Mutations in a minibinder against a SnoaL-like protein

The target was a SnoaL-like domain-containing protein from Alphaproteobacteria.

Target sequence: MGETSDDTQRKRIVVKEIMDAVMSGSSGSISRHFAPGAIFSNKNNAGIFDAPWFDRMEGEYRLNGEEEAKSFLNELLKRASYISYKPRGTIVEDENAASRCDWTRQDENGSLVTGTTMYWFGFTSDGRIRSIETIASIHSVISARRNDASVA

Starting binder sequence: LKNRFGDIDFDNLTDEDRKFLEKRMQQLKDIYNNGDVEDEDLREQIQKTLDEMEKRLKEAEAARQ

Computed backbone of the complex, before any changes:
Amino acid sequence: MGETSDDTQRKRIVVKEIMDAVMSGSSGSISRHFAPGAIFSNKNNAGIFDAPWFDRMEGEYRLNGEEEAKSFLNELLKRASYISYKPRGTIVEDENAASRCDWTRQDENGSLVTGTTMYWFGFTSDGRIRSIETIASIHSVISARRNDASVA
Amino acid sequence: LKNRFGDIDFDNLTDEDRKFLEKRMQQLKDIYNNGDVEDEDLREQIQKTLDEMEKRLKEAEAARQ
Repeated sequence: MGETSDDTQRKRIVVKEIMDAVMSGSSGSISRHFAPGAIFSNKNNAGIFDAPWFDRMEGEYRLNGEEEAKSFLNELLKRASYISYKPRGTIVEDENAASRCDWTRQDENGSLVTGTTMYWFGFTSDGRIRSIETIASIHSVISARRNDASVA
Repeated sequence: LKNRFGDIDFDNLTDEDRKFLEKRMQQLKDIYNNGDVEDEDLREQIQKTLDEMEKRLKEAEAARQ
């Protein structure tokens, strides 16, 4: 059976709820959208920037059941404190979706870190998330200028 | 809302949490005024964040009365 426009819209809604949860830092009820055994894969690319905090939660995680997904999402989203979080659109095709966001967050030293995250979603035939693959990259770090520039 | 500000509990705001938020607000103000934030939209988002932090602190103080 080919994908209907209703099936596409459901997947688009699921992606939007995930993005809203990331922006707010709250897992809410989005854990129900994950299929049993869903895989979350995250890669972080700090590039030339010294950002050890950025590598946390990097890896591949299998989420077995709603409680495991909820616990994982709560831990993951504690770190989703954004000054700016801008979804740049979602493309849905068959059992896949791709999305991108541009974001800015304040790091532990007070600097502004700007980056981009690319998302690739895989869905089951009943519209639940089978997998999410993310690649997040830092593009810039902005600090206030200070009289003690050598301390930077 | 707690996650936007480092898991601050505005219903039970401690003095330590207040100082943390004030420090974060001052750091954002310093970046806004003295950082090279050329992106006009980002500057607006900083302003909105500062306004929200200030509002939440005022509401928390009023609730303590």

Binding was never measured, and every structure and outcome described here is a computed prediction.

The first variant of the binder had valine in place of Leu28, histidine in place of Leu42, tyrosine in place of Gln45 and phenylalanine in place of Ile46. Predicted binding was much weaker than for its parent, the starting design. The original side chains had covered target Ile83, Ser84, Thr104, Gln106 and Leu112. Reshaping them together may have spoiled the fit, but no reliable complex emerged to show how.

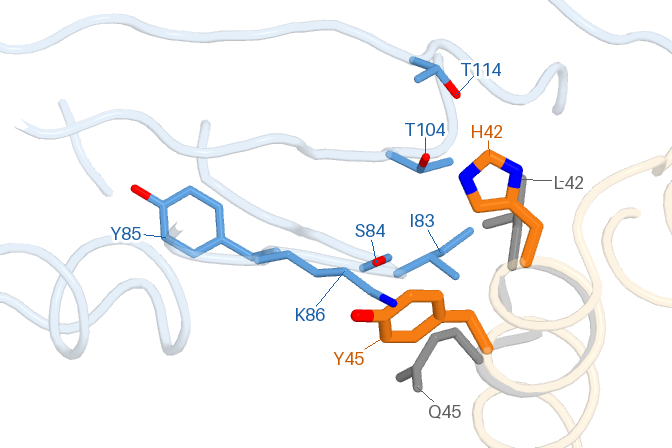
Histidine in place of Leu42 and tyrosine in place of Gln45, overlaid on the parent's pose, with old side chains gray, new ones orange and target residues, including Ser84 and Thr104, blue. Throughout, dashed lines are the polar contacts of just the one model drawn; a bond that most other predictions lack is treated as absent in the text.

Glutamate in place of Asp7, tyrosine in place of Arg24, and leucine in place of both Gln27 and Gly35 were strongly disfavored by the calculation. The binder could not be placed with confidence. Arg24 and Gln27 had hydrogen-bonded to the target backbone at Asp107 and Asn109, respectively, something a leucine side chain cannot do.

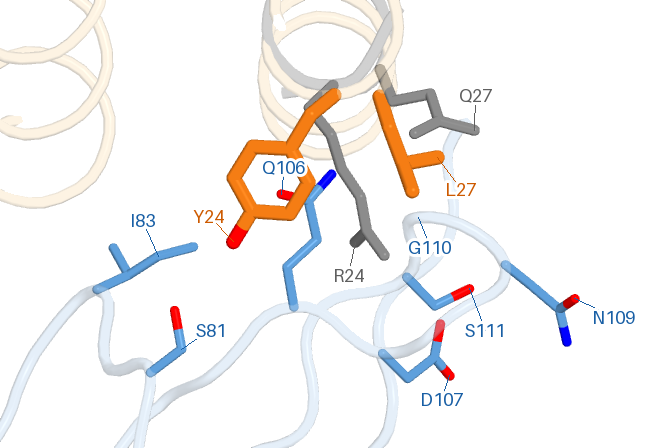
Tyrosine in place of Arg24 and leucine in place of Gln27, overlaid on the parent's pose near target Gln106, Asp107 and Asn109.

With glutamate in place of both Asn3 and Ile31, and leucine in place of Asn34, predicted binding was far weaker and the pose uncertain. Ile31 had rested against target Ser111, Leu112, Ser143 and Ala144, an uncharged patch where burying a carboxylate would probably be costly.

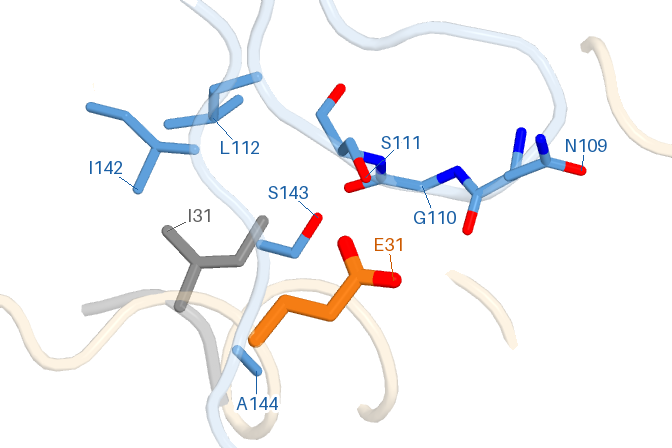
Glutamate in place of Ile31, overlaid on the parent's pose near target Leu112 and Ala144.

Tyrosine in place of both Leu28 and Gln45, with leucine in place of Thr49, was heavily disfavored. The old residues had lain against target Ile83, Ser84 and Gln106. Each replacement was larger, suggesting crowding, though there was no dependable pose to inspect.

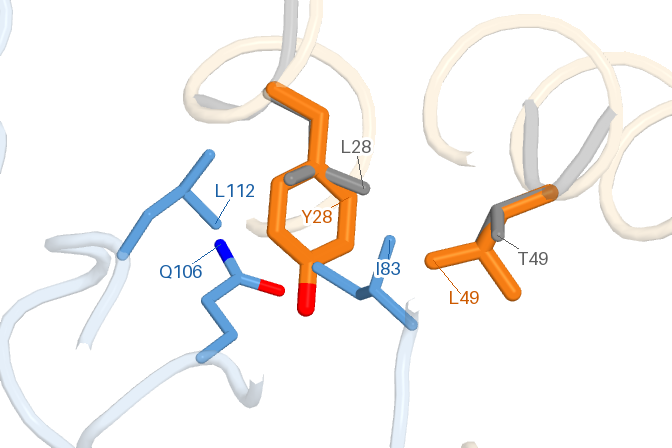
Tyrosine in place of Leu28 and leucine in place of Thr49, overlaid on the parent's pose near target Ile83, Gln106 and Leu112.

Leucine in place of Asn3, aspartate in place of Leu28, serine in place of Asp30 and threonine in place of Asp36 made predicted binding much weaker, leaving the pose unresolved. Plausible costs were a new charge beside the target's hydrophobic Ile83 and removal of Asp36's salt bridge with target Arg145.

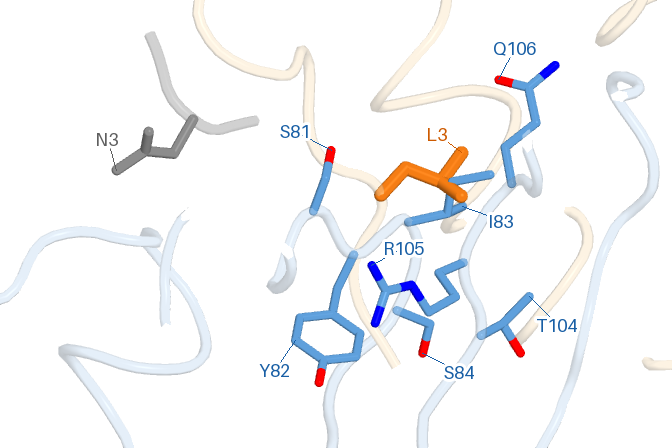
Leucine in place of Asn3, overlaid on the parent's pose with target Ser81, Tyr82 and Ile83.

Arginine in place of Asn3, lysine in place of Arg4, glycine in place of Asp7 and aspartate in place of Gln45 gave stronger predicted binding, and this variant became the parent. Gln45 had simply leaned on target Ser84. Asp45 also hydrogen-bonded to it, touched target Ile83 and took over the salt bridge with target Lys86 from binder Asp41. Gly7 gained a backbone hydrogen bond with target Lys78, perhaps through glycine's flexibility. Arg3 and Lys4 only grazed the surface, and the bond from position 4 to target Ser81 was lost. No mutation could be credited alone.

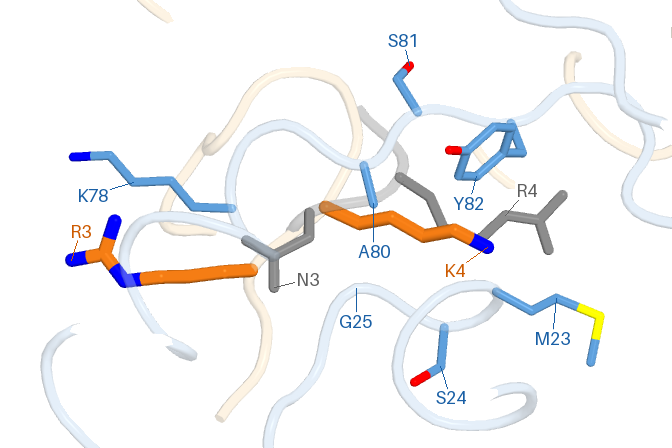
Arginine in place of Asn3 and lysine in place of Arg4, near target Met23, Ser24 and Ser81.

The next variant, with proline in place of both Arg3 and Asp45, glutamate in place of Lys4 and alanine in place of Ile31, was strongly disfavored. The binder shifted, and the small Ala31 scarcely reached target Leu112. Pro45 gave up the polar bonds to target Ser84 and Lys86 and may also have strained the second helix.

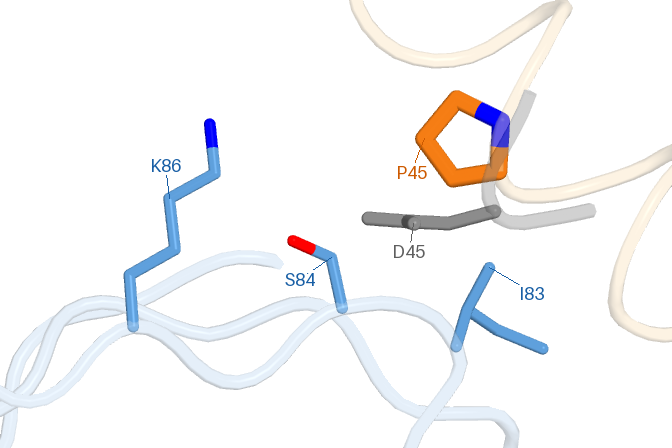
Proline in place of Asp45, beside target Ile83, Ser84 and Lys86.

Lysine in place of both Phe20 and Glu44, with valine in place of Ile31, was favored by the calculation and carried forward. Neither lysine made a lasting target contact, and Val31 met target Leu112 and Ala144 as isoleucine had. The pose moved, however, bringing binder Leu1 onto target Asp20 and Ser24, and binder Arg3 onto target Met23. This packing may have outweighed the loss of hydrogen bonds to target Asp107 and Asn109, but which mutation caused the movement was unclear.

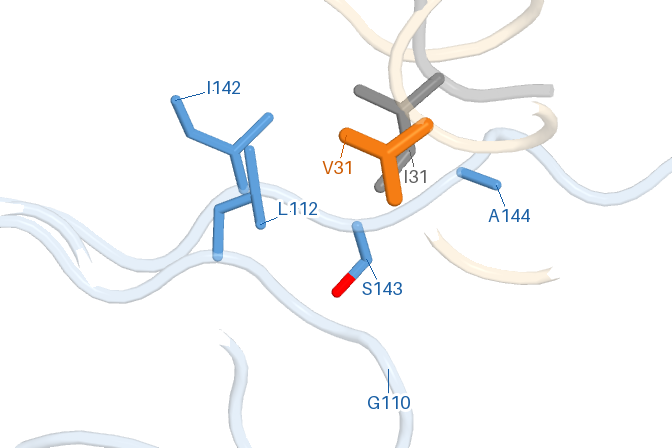
Valine in place of Ile31, beside target Leu112 and Ala144.

With asparagine in place of Arg3, aspartate in place of Gly7, lysine in place of Arg24 and isoleucine in place of Val31, predicted binding was far weaker. In the parent, Arg3 had lain along target Met23 and Ser24 and hydrogen-bonded to the target backbone at Tyr82 and Ile83. Asn3 made only glancing contacts, and Asp7 lost the backbone bond with target Lys78. Ile31 touched more of the target, apparently without making up for the loosened N-terminal loop.

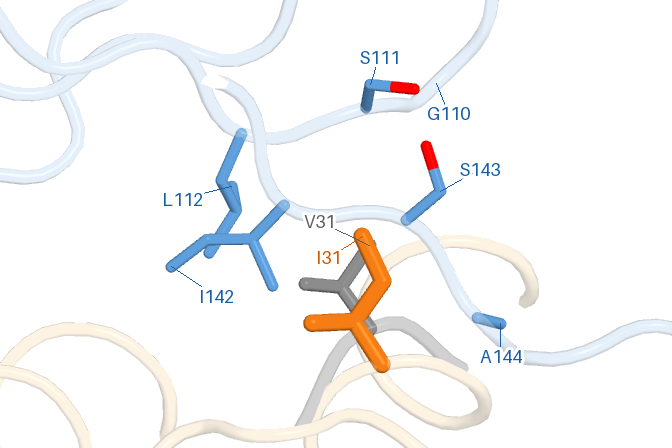
Isoleucine in place of Val31, beside target Ser111, Leu112, Ser143 and Ala144.

Valine in place of Arg3, glutamate in place of Gly6, tyrosine in place of Gly7 and phenylalanine in place of Asp45 were heavily disfavored, and no trustworthy pose resulted. The glycines had formed backbone bonds with target Ala80 and Lys78, which larger residues may have disturbed. Nor could valine and phenylalanine supply the polar bonds of Arg3 and Asp45.

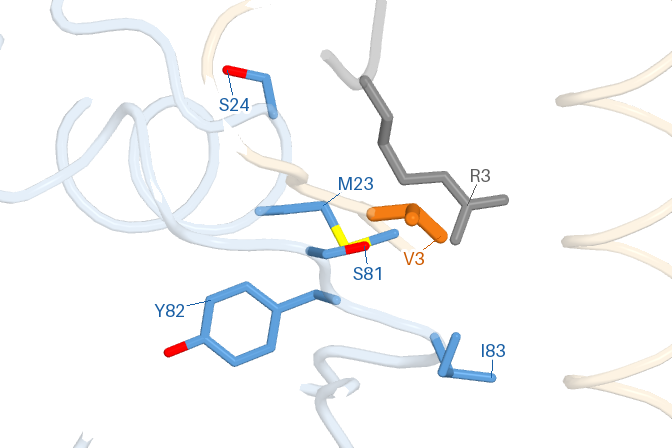
Valine in place of Arg3, overlaid on the parent's pose near target Met23, Tyr82 and Ile83.

Another variant carried methionine in place of Arg3, glutamate in place of both Lys19 and Asp41, and isoleucine in place of Val31. Its predicted binding was much weaker. Met3, long but lacking arginine's hydrogen-bond donors, found no stable contact, which seemed the likeliest cause. The glutamates changed little at the interface. Ile31 added contact with target Ser143, while binder Asn34 lost its backbone bond with target Arg145.

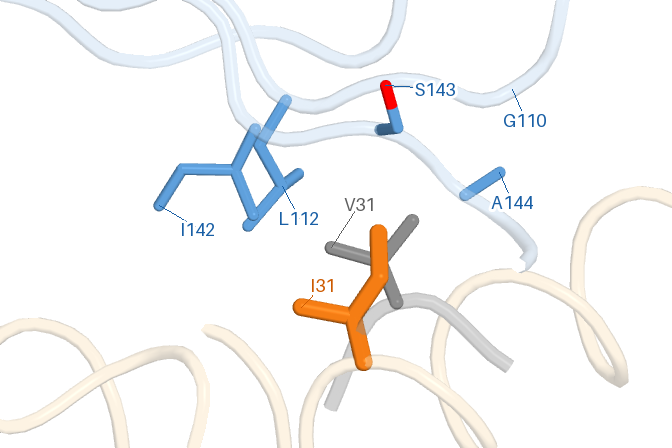
Isoleucine in place of Val31, near target Leu112, Ser143 and Ala144.

Glutamate in place of both Phe5 and Asn34, lysine in place of Arg24 and isoleucine in place of Asp36 were strongly disfavored. Glu34 settled against target Ala144 and Arg145, and Ile36 against target Ile142. But Lys24 lacked arginine's side-chain bond to target Gln106, and in the shifted pose the N-terminal loop lost packing on target Asp20, Met23 and Ser24. Those losses apparently mattered more.

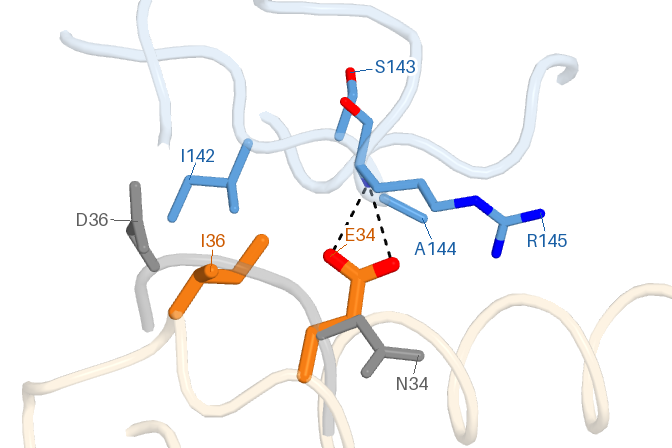
Glutamate in place of Asn34 and isoleucine in place of Asp36, beside target Ile142, Ala144 and Arg145.

Asparagine in place of Leu1, phenylalanine in place of Gly6, aspartate in place of Asn34 and methionine in place of Ile46 gave weaker predicted binding. Asn1 let go of the target, and the backbone bonds with target Ala80 and Arg145 disappeared. New packing by Phe6 on target Ser81 and Met46 on target Ile83 seemingly did not compensate.

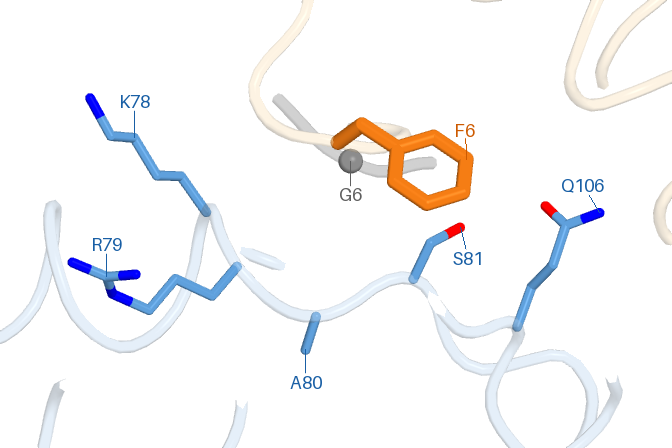
Phenylalanine in place of Gly6, near target Ala80 and Ser81.

A variant with asparagine in place of Arg24, glutamate in place of Asn34, tryptophan in place of Asp36 and isoleucine in place of Thr49 was greatly disfavored. Its placement was uncertain. Asparagine may have been too short to engage target Gln106 as arginine had, and isoleucine lacked the hydroxyl through which Thr49 bonded to the backbone of target Ile83.

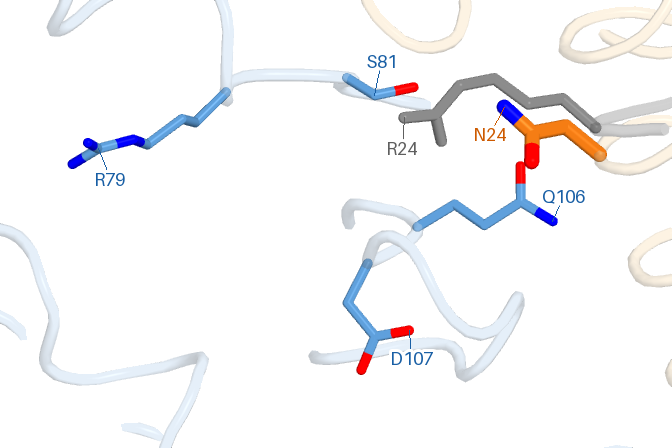
Asparagine in place of Arg24, with target Gln106 and Asp107.

With threonine in place of Arg3, leucine in place of both Lys4 and Asp45, and tyrosine in place of Asn34, predicted binding was far weaker. Thr3 bonded to target Ser24 but no longer reached target Tyr82 and Ile83, and Leu4 lost the backbone bond with target Ser24. Tyr34 kept its backbone bond with target Arg145. Leu45 traded the salt bridge with target Lys86 for wider packing, possibly a poor exchange.

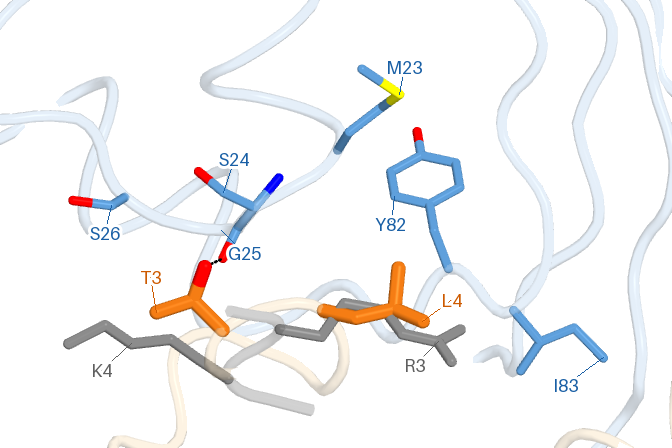
Threonine in place of Arg3 and leucine in place of Lys4, near target Met23, Ser24 and Tyr82.

Phenylalanine in place of Leu13, alanine in place of Glu16, glutamate in place of Lys19 and leucine in place of Glu22 made predicted binding stronger, giving a new parent. None of these positions held a target contact before or after, and binder Lys4 lost its packing against target Ser26. The contacts did not explain the gain.

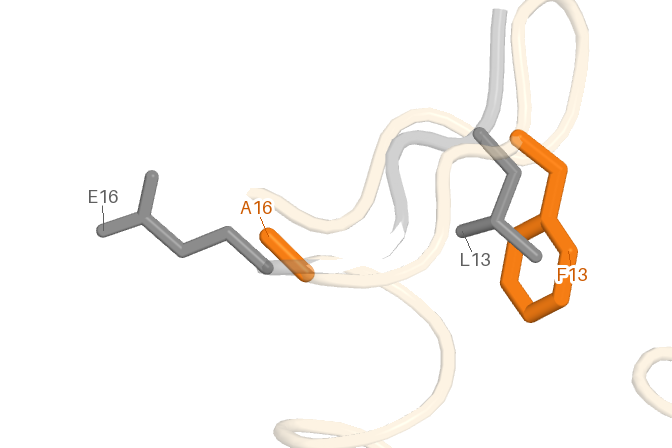
Phenylalanine in place of Leu13 and alanine in place of Glu16, with no target residue near enough to draw.

Methionine in place of Leu1, lysine in place of Gln27 and serine in place of Gly35 were disfavored by the calculation. Met1 kept contact with target Ser24 but exchanged target Asp20 for Ala21, and Ser35 remained peripheral. Lys27 lay against target Asn109 and Gly110 without glutamine's hydrogen bond to the former's backbone, a possible source of the decline.

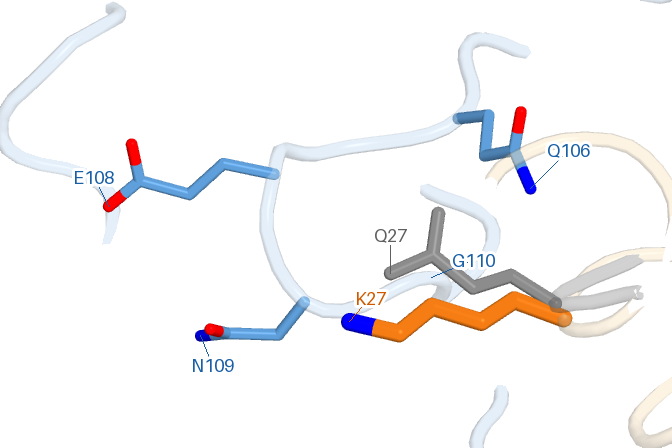
Lysine in place of Gln27, beside target Asn109 and Gly110.

Glutamine in place of Gly7, threonine in place of Gln27 and leucine in place of Asp45 left predicted binding much weaker. Gln7 and Thr27 found new hydrogen bonds to target Gly25 and Gln106, but bonds to the target backbone at Lys78, Ala80 and Asn109 were lost. Leu45 again spread over target Ile83, Ser84 and Thr104 without a salt bridge, suggesting that added packing could not replace the parent's polar contacts.

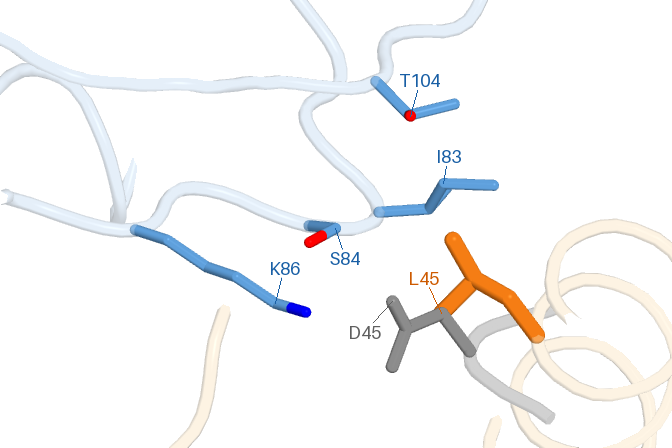
Leucine in place of Asp45, beside target Ile83, Ser84, Lys86 and Thr104.

The best design overall was the parent that acquired Phe13, Ala16, Glu19 and Leu22, having inherited Arg3, Lys4, Gly7, Asp45, Lys20, Val31 and Lys44. Its predicted binding was far stronger than the starting design's, and its interface was modelled with confidence.

Final binder sequence: LKRKFGGIDFDNFTDADREKLLKRMQQLKDVYNNGDVEDEDLRKDIQKTLDEMEKRLKEAEAARQ

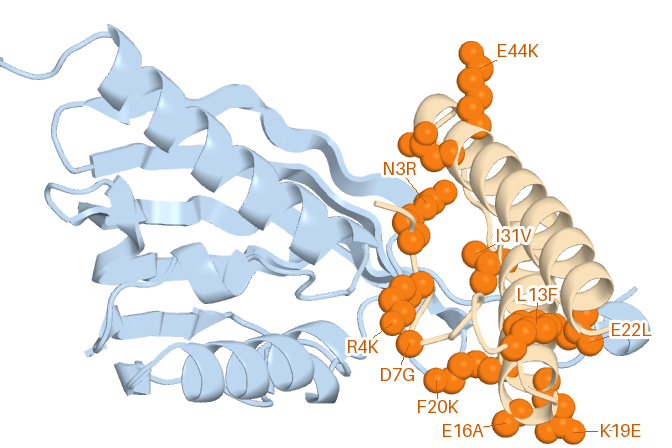
The whole final complex, with the target pale blue, the binder pale orange and side chains that differ from the start as orange spheres.

Because mutations came in groups, the preferences at single positions remained inferences. The predictions favored an aliphatic core of moderate size, with binder Leu28, Val31, Leu42 and Ile46 covering target Ile83, Thr104, Leu112 and Ala144. Around it they favored matched polar groups: Asp45 for the charge of target Lys86, Arg24 for target Gln106, and Gln27 and Thr49 for the target backbone at Asn109 and Ile83, with the backbone of Asn34 meeting target Arg145.

They also favored a closely fitted N-terminal loop, with Leu1 against target Asp20 and Ser24, and Arg3 reaching past target Met23 to the target backbone at Tyr82 and Ile83. The backbones of Lys4, Gly6 and Gly7 paired with target Ser24, Ala80 and Lys78, respectively. The changes to avoid, by these calculations, were charge or aromatic bulk in the core, larger residues in place of those glycines, loss of either arginine, and a nonpolar residue or proline at position 45.